# Editing a minibinder against a GLPGLI family protein

The target, a GLPGLI family protein: MLRGTLYYIFFSFVISTAFYSTVYGQTKLSIDDKLLQDSIYKSNKKKVLNFSMKEFDALFFEYFEKKNDASLIMTKPQFYNYTVQIATFSDRLAALYPEQKQVAEENKARWLSESYEDYLEYKASQKK

The starting binder: MAKIAGNLSRREKIRILRQYMEENDDSAAELAQEFMEESDDPSDREFLQQFAFFFAMRRILRAA

Modelled complex:
């Protein structure tokens, strides 16, 4: 019976490849932004890899709650602090389940590809 | 009615997904899939794919 872990990962992978087999609408990150992401990654890697599930739940939901709060605009360090930590958490999936490594790496890359400029454009569209 | 709620905001979807997660991981994952299947906006589908992956990963990691 595959109603457990493999079923959900396999199902998510199939949906991703069926609709978005190529990356859609990427914005290139500046060199300075990549250096900031790398700094945040190095500073938080050990902490994130040791998160309890509750700690990761809080990080994940807090990001989306703030992103969609029209009264709040995160600074660039605040924004990347969320997206880099969320991206880093995918490393636990790859380490524990090597058969899911490609899916985990693709998800990590998607999180790291979000730029602060994309975020600001999204926030501008929320006005009114 | 709620299952065909194409007018729910992203904030409302987030609140509902969190509420379902707190009660049952499987129902939260199923709801994210239903929202994604109902969406015709690529940005909204990308948002929901991130939640679907999150719930699947939670289930795997809780089993470990």

All structures and binding effects described here were computed, not measured.

## 1. R10L

Binder Arg10, in helix 1, packed against target Asn68 and hydrogen-bonded to Tyr122. Replacing it with leucine was predicted to weaken binding. Leu10 only grazed Asn68, the binder shifted, and its Arg11 and Ile14 also left that residue. This loosening of helix 1 may explain the loss.

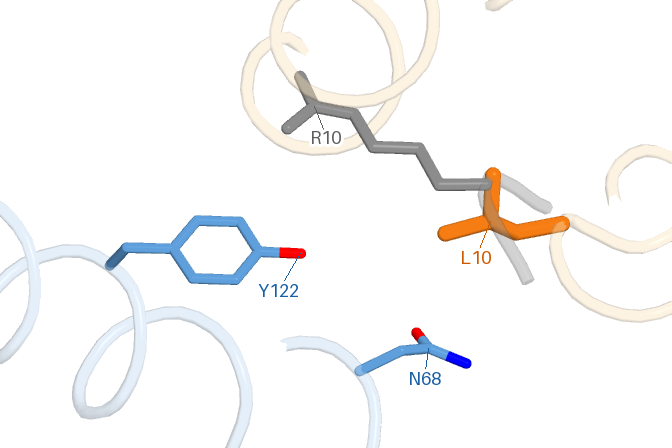
R10L beside target Asn68 and Tyr122, with the old side chain gray, the new one orange and target residues blue. The close-ups each come from a single predicted structure, whose polar contacts are dashed; only those that persist from model to model count as bonds in the text.

## 2. M21R

Further along helix 1, binder Met21 lay against target Asp57 and Phe61. With arginine there, predicted affinity fell sharply. Arg21 formed a salt bridge with Asp57 but lost Phe61, and the pose moved. The charge pair was probably a poor trade for nonpolar packing on the ring.

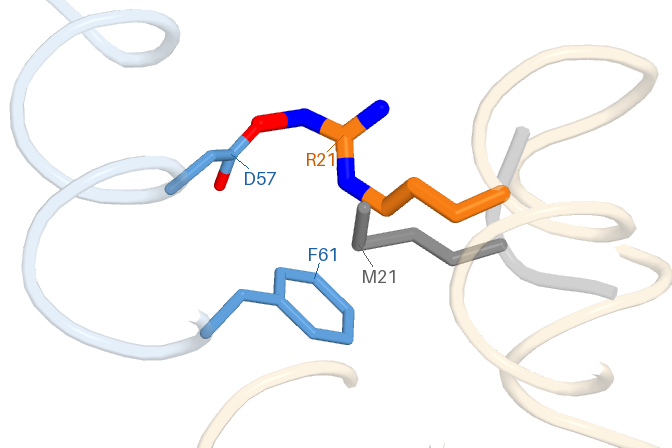
M21R with target Asp57 and Phe61.

## 3. Q33K + R45Y + I60P

Binder Gln33 and Arg45 had no steady target contacts, while Ile60, in helix 3, touched target Thr5, Ile9 and Tyr97. The combination was expected to hurt. Pro60 kept only Tyr97, and in a shifted pose binder Phe54 and Met57 lost some packing. Proline disrupts helices and is a plausible culprit, though it was not tested alone.

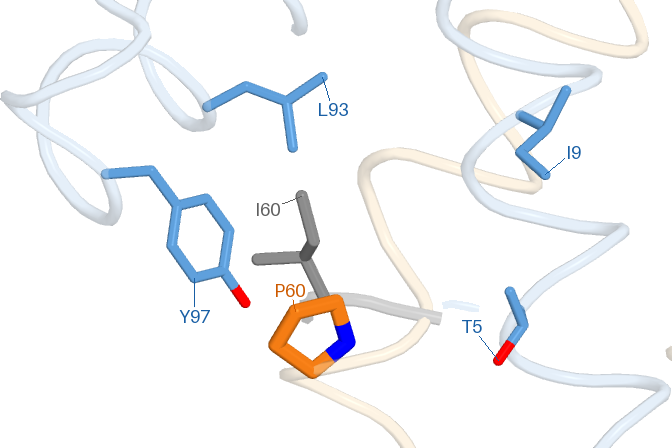
I60P with target Thr5, Ile9, Leu93 and Tyr97.

## 4. R58D

Binder Arg58, in helix 3, packed on target Met53 and formed a salt bridge with Asp57. The aspartate variant was less likely to bind, by the model. Asp58 retained only Met53, suggesting that the long, positive side chain mattered for engaging the target's carboxylate.

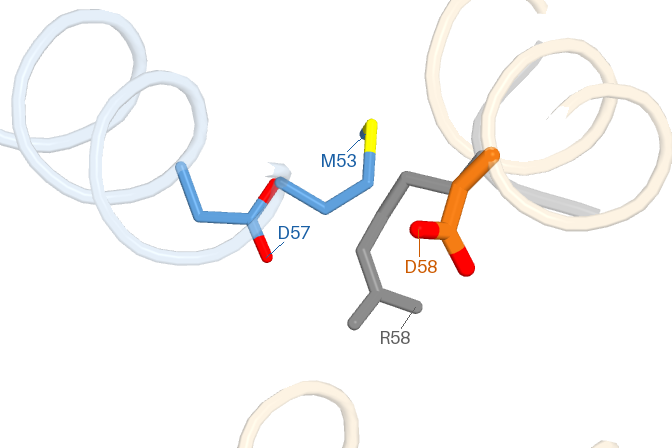
R58D with target Met53 and Asp57.

## 5. Q50R

Binder Gln50, also in helix 3, rested on target Phe64 and Trp111. Arginine was predicted to strengthen binding, and this variant became the incumbent. Arg50 kept both aromatic contacts, touched Arg110 and formed a salt bridge with Glu114. Adding a charge pair without giving up packing apparently outweighed the nearby positive charge of Arg110.

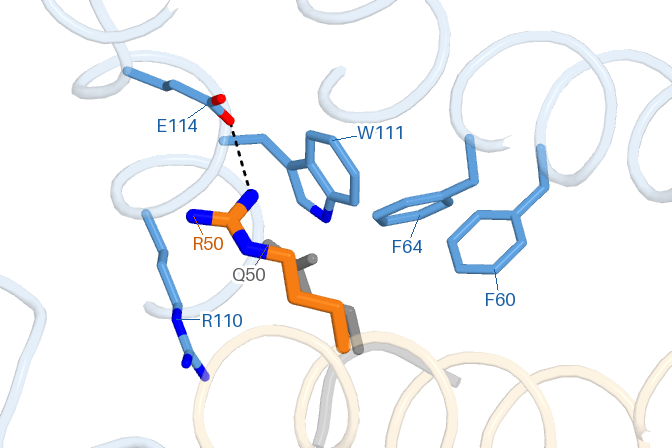
Q50R with target Phe60, Phe64, Arg110, Trp111 and Glu114.

## 6. E46Q + R50K + R58E

In the incumbent, binder Glu46, Arg50 and Arg58 paired with target Arg110, Glu114 and Asp57, respectively. Editing them together lowered predicted affinity greatly. Lys50 still reached Glu114, though near target Lys67. Gln46 had no steady contact, and Glu58 put negative charge beside Asp57. The broken salt bridges and added repulsion probably contributed.

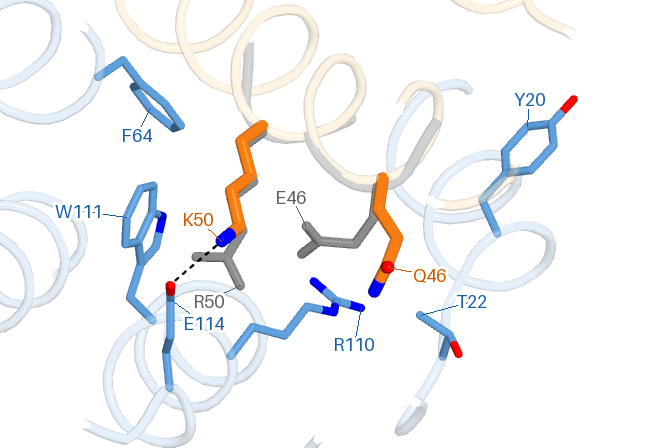
R50K and E46Q with target Tyr20, Thr22, Phe64, Arg110, Trp111 and Glu114.

## 7. R10K + I14V + M57D

Binder Arg10 touched target Asn68 and Tyr122, Ile14 touched Phe61, Phe64 and Asn68, and Met57 sat among Phe56, Phe89 and Leu93. This variant was far less likely to bind, by the model. The pose shifted, Lys10 and Val14 both lost Asn68, and Asp57 of the binder kept only Leu93. A carboxylate in that hydrophobic patch was probably costly, although its share is unknown.

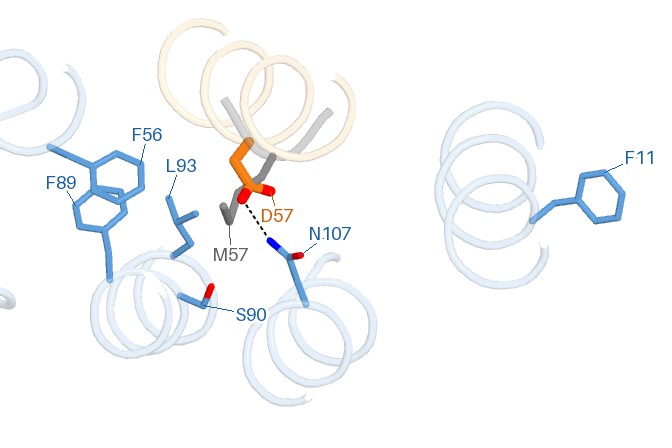
M57D with target Phe11, Phe56, Phe89, Ser90, Leu93 and Asn107.

## 8. E46W + Q49M + F54I

Binder Glu46 paired with target Arg110, Gln49 brushed Thr17 and Arg110, and Phe54 contacted Phe56, Asp57, Phe60 and Phe61. The edits were expected to hurt badly. Trp46 moved to target Ser21 and Tyr24, and Met49 packed on Thr17, but Ile54 held only Phe56 and Phe60. The new contacts seemingly could not replace a salt bridge and a broad aromatic ring.

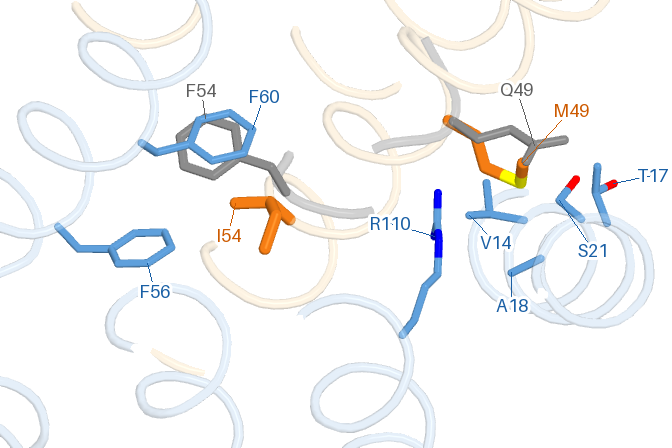
F54I and Q49M with target Val14, Thr17, Ala18, Ser21, Phe56, Phe60 and Arg110.

## 9. R18L + R50Y + F51Y

Binder Arg18 lay on target Phe61 and paired with Glu65, Arg50 paired with Glu114, and Phe51 nestled against Phe60, Phe61 and Phe64. Predicted affinity dropped steeply. The variant could not be placed reliably, so its contacts offer no explanation. Removing the charges and bringing a hydroxyl into an aromatic cluster could each have contributed.

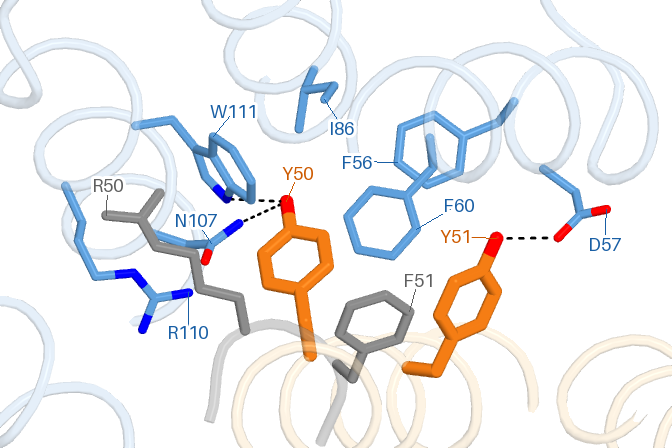
R50Y and F51Y with target Phe56, Asp57, Phe60, Ile86, Asn107, Arg110 and Trp111.

## 10. M21F + Q33K + E46K

Binder Met21 touched target Asp57 and Phe61, Gln33 now touched Phe13, and Glu46 paired with Arg110. Together the edits were predicted to weaken binding. Phe21 kept methionine's partners, but binder Ile14 lost Phe61, and neither lysine made steady contact. Either crowding near Phe61 or the charge reversal could have been responsible.

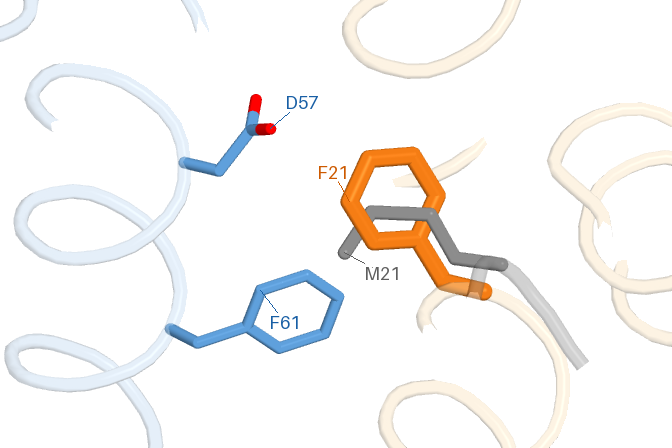
M21F with target Asp57 and Phe61.

## 11. M21R

Binder Met21, still against target Asp57 and Phe61, was changed to arginine again, now with Arg50 present. The edit was expected to hurt severely. The salt bridge to Asp57 returned, but both Arg21 and binder Phe54 lost Phe61. Although binder Phe55 picked up that ring, the result again suggested that position 21 needs nonpolar packing.

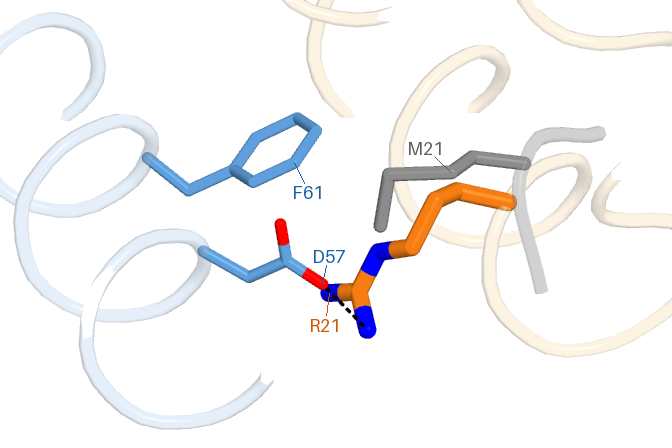
M21R in the Arg50 binder, with target Asp57 and Phe61.

## 12. I60L

Binder Ile60 packed on target Tyr97, with a backbone hydrogen bond to it. Predicted affinity rose with leucine, which was carried forward. Leu60 kept those interactions and added target Phe10 and Leu93. Branching further from the backbone probably let it fill this hydrophobic site better, and leucine also suits a helix well.

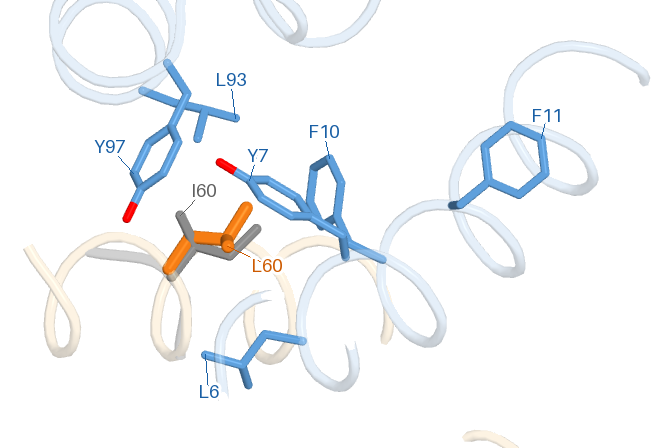
I60L with target Leu6, Tyr7, Phe10, Phe11, Leu93 and Tyr97.

## 13. R11T + I14F + R59I

Binder Arg11 touched target Asn68 and Asp69, Ile14 touched Phe61, Phe64 and Asn68, and Arg59 touched Leu6. By the model, the variant was much less likely to bind. Thr11 and Ile59 had no steady partners, while Phe14 traded Asn68 for Glu65. As in earlier variants, helix 1 releasing Asn68 may have mattered.

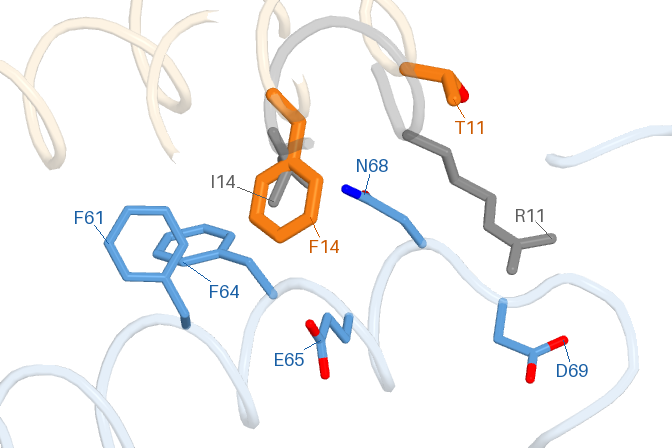
I14F and R11T with target Phe61, Phe64, Glu65, Asn68 and Asp69.

## 14. A56W + R59L + A64I

Binder Ala56, Arg59 and the terminal Ala64 touched target Phe10, Leu6 and Tyr97, respectively. These edits were predicted to weaken binding greatly. Trp56 spread across target Phe10, Phe11, Leu93, Gln100 and Val103, and Ile64 added Leu96, but Leu59 made no steady contact and binder Leu60 lost Leu93. Tryptophan may have crowded its neighbor, though the contacts do not clearly explain so large a loss.

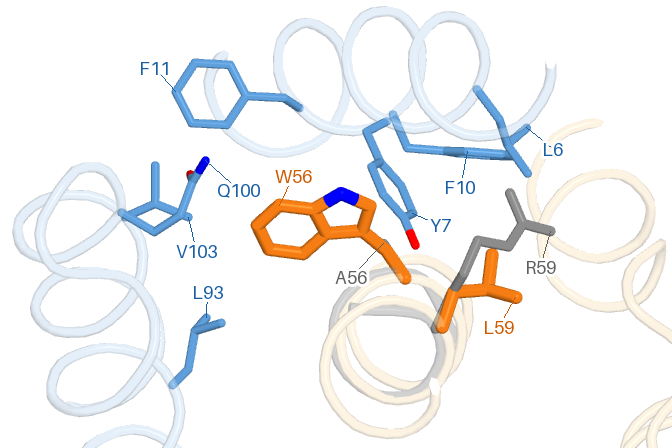
A56W and R59L with target Leu6, Tyr7, Phe10, Phe11, Leu93, Gln100 and Val103.

## 15. Q49E

Binder Gln49 only skimmed target Ser16, Thr17, Tyr20 and Arg110. Glutamate left predicted affinity about the same, and the incumbent stayed. Glu49 found no steady partner, and binder Arg50 stopped packing on Arg110. Such a peripheral position probably had little to lose.

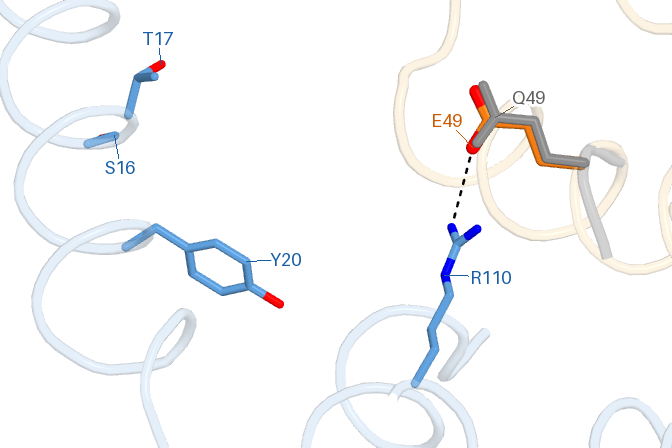
Q49E with target Ser16, Thr17, Tyr20 and Arg110.

## 16. M36Y + F47M + Q49E

Binder Met36, in helix 2, had no steady target contact, Phe47 packed on target Phe64, and Gln49 made only glancing contacts. The set was expected to help and became the incumbent. Tyr36 remained off the interface, Met47 kept Phe64, and Glu49 now packed on target Phe19. Since Q49E alone was neutral, the gain presumably needed at least one other edit, but the contacts do not reveal which.

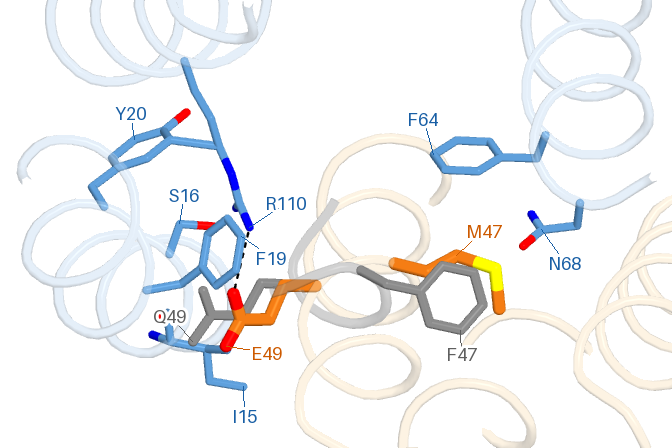
Q49E and F47M with target Ile15, Ser16, Phe19, Tyr20, Phe64, Asn68 and Arg110.

## 17. R10P + A29R + F54Y

Binder Arg10 engaged target Asn68 and Tyr122, Ala29 had no steady partner, and Phe54 contacted Phe56, Asp57, Phe60 and Phe61. Predicted affinity was essentially unchanged, so the edits were not kept. Pro10 held Asn68 but lost Tyr122. Arg29 packed on target Tyr7 and Phe11 and hydrogen-bonded to the Tyr7 backbone. Tyr54 kept the ring's contacts and hydrogen-bonded to Asp57. Gains and losses may have canceled.

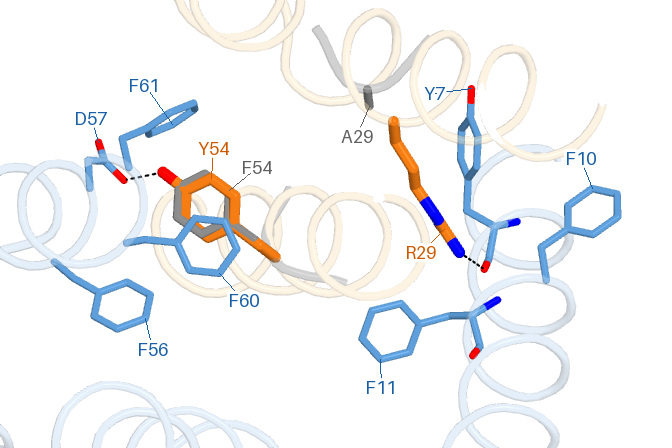
F54Y and A29R with target Tyr7, Phe10, Phe11, Phe56, Asp57, Phe60 and Phe61.

## 18. A64L

Binder Ala64, in the terminal loop, touched target Tyr97. Leucine was expected neither to help nor to hurt appreciably, and the incumbent remained. Leu64 added target Leu96, but packing at a potentially mobile chain end may be worth little.

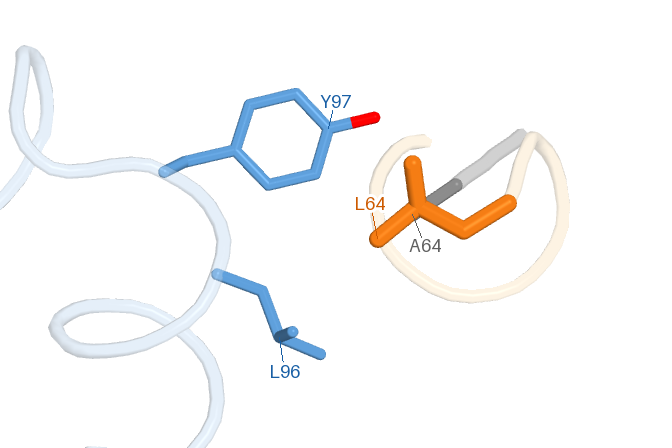
A64L with target Leu96 and Tyr97.

## What the target wants

The best design came from variant 16 and carried M36Y + F47M + Q49E + Q50R + I60L. Its interface was modelled confidently, and its predicted affinity was far above that of the starting binder.

The final sequence: MAKIAGNLSRREKIRILRQYMEENDDSAAELAQEFYEESDDPSDREMLERFAFFFAMRRLLRAA

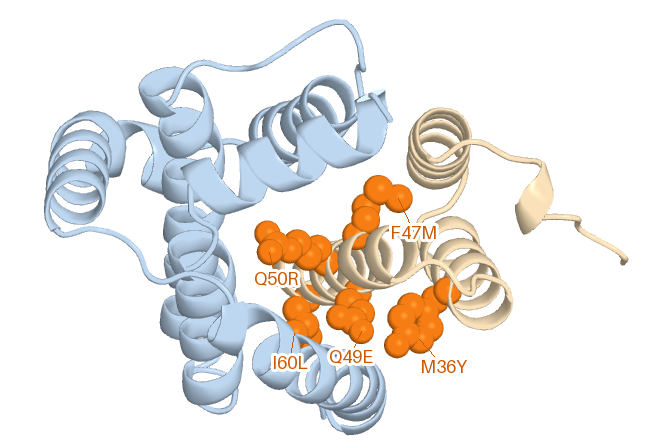
The final complex, with the target pale blue, the binder pale orange and side chains that differ from the start as orange spheres.

The predictions favored a hydrophobic core. Binder Ile14, Met21, Met47, Phe51 and Phe54 covered the target face formed by Phe56, Phe60, Phe61 and Phe64, with an aromatic ring apparently preferred at position 54. Binder Met57, Leu60 and Leu61 covered target Phe89, Leu93 and Tyr97, and leucine suited position 60 better than isoleucine.

Around that core, the predictions favored complementary charges: binder Arg18, Arg50 and Arg58 opposite target Glu65, Glu114 and Asp57, and binder Glu46 opposite target Arg110. Keeping helix 1 against target Asn68 also appeared useful.

They disfavored arginine at binder position 21 and acid at 58. With less certainty, since the edits came in groups, they argued against charge at 57, proline at 60, tryptophan at 56 and losing the acid at 46. New contacts appeared most useful when the existing packing survived.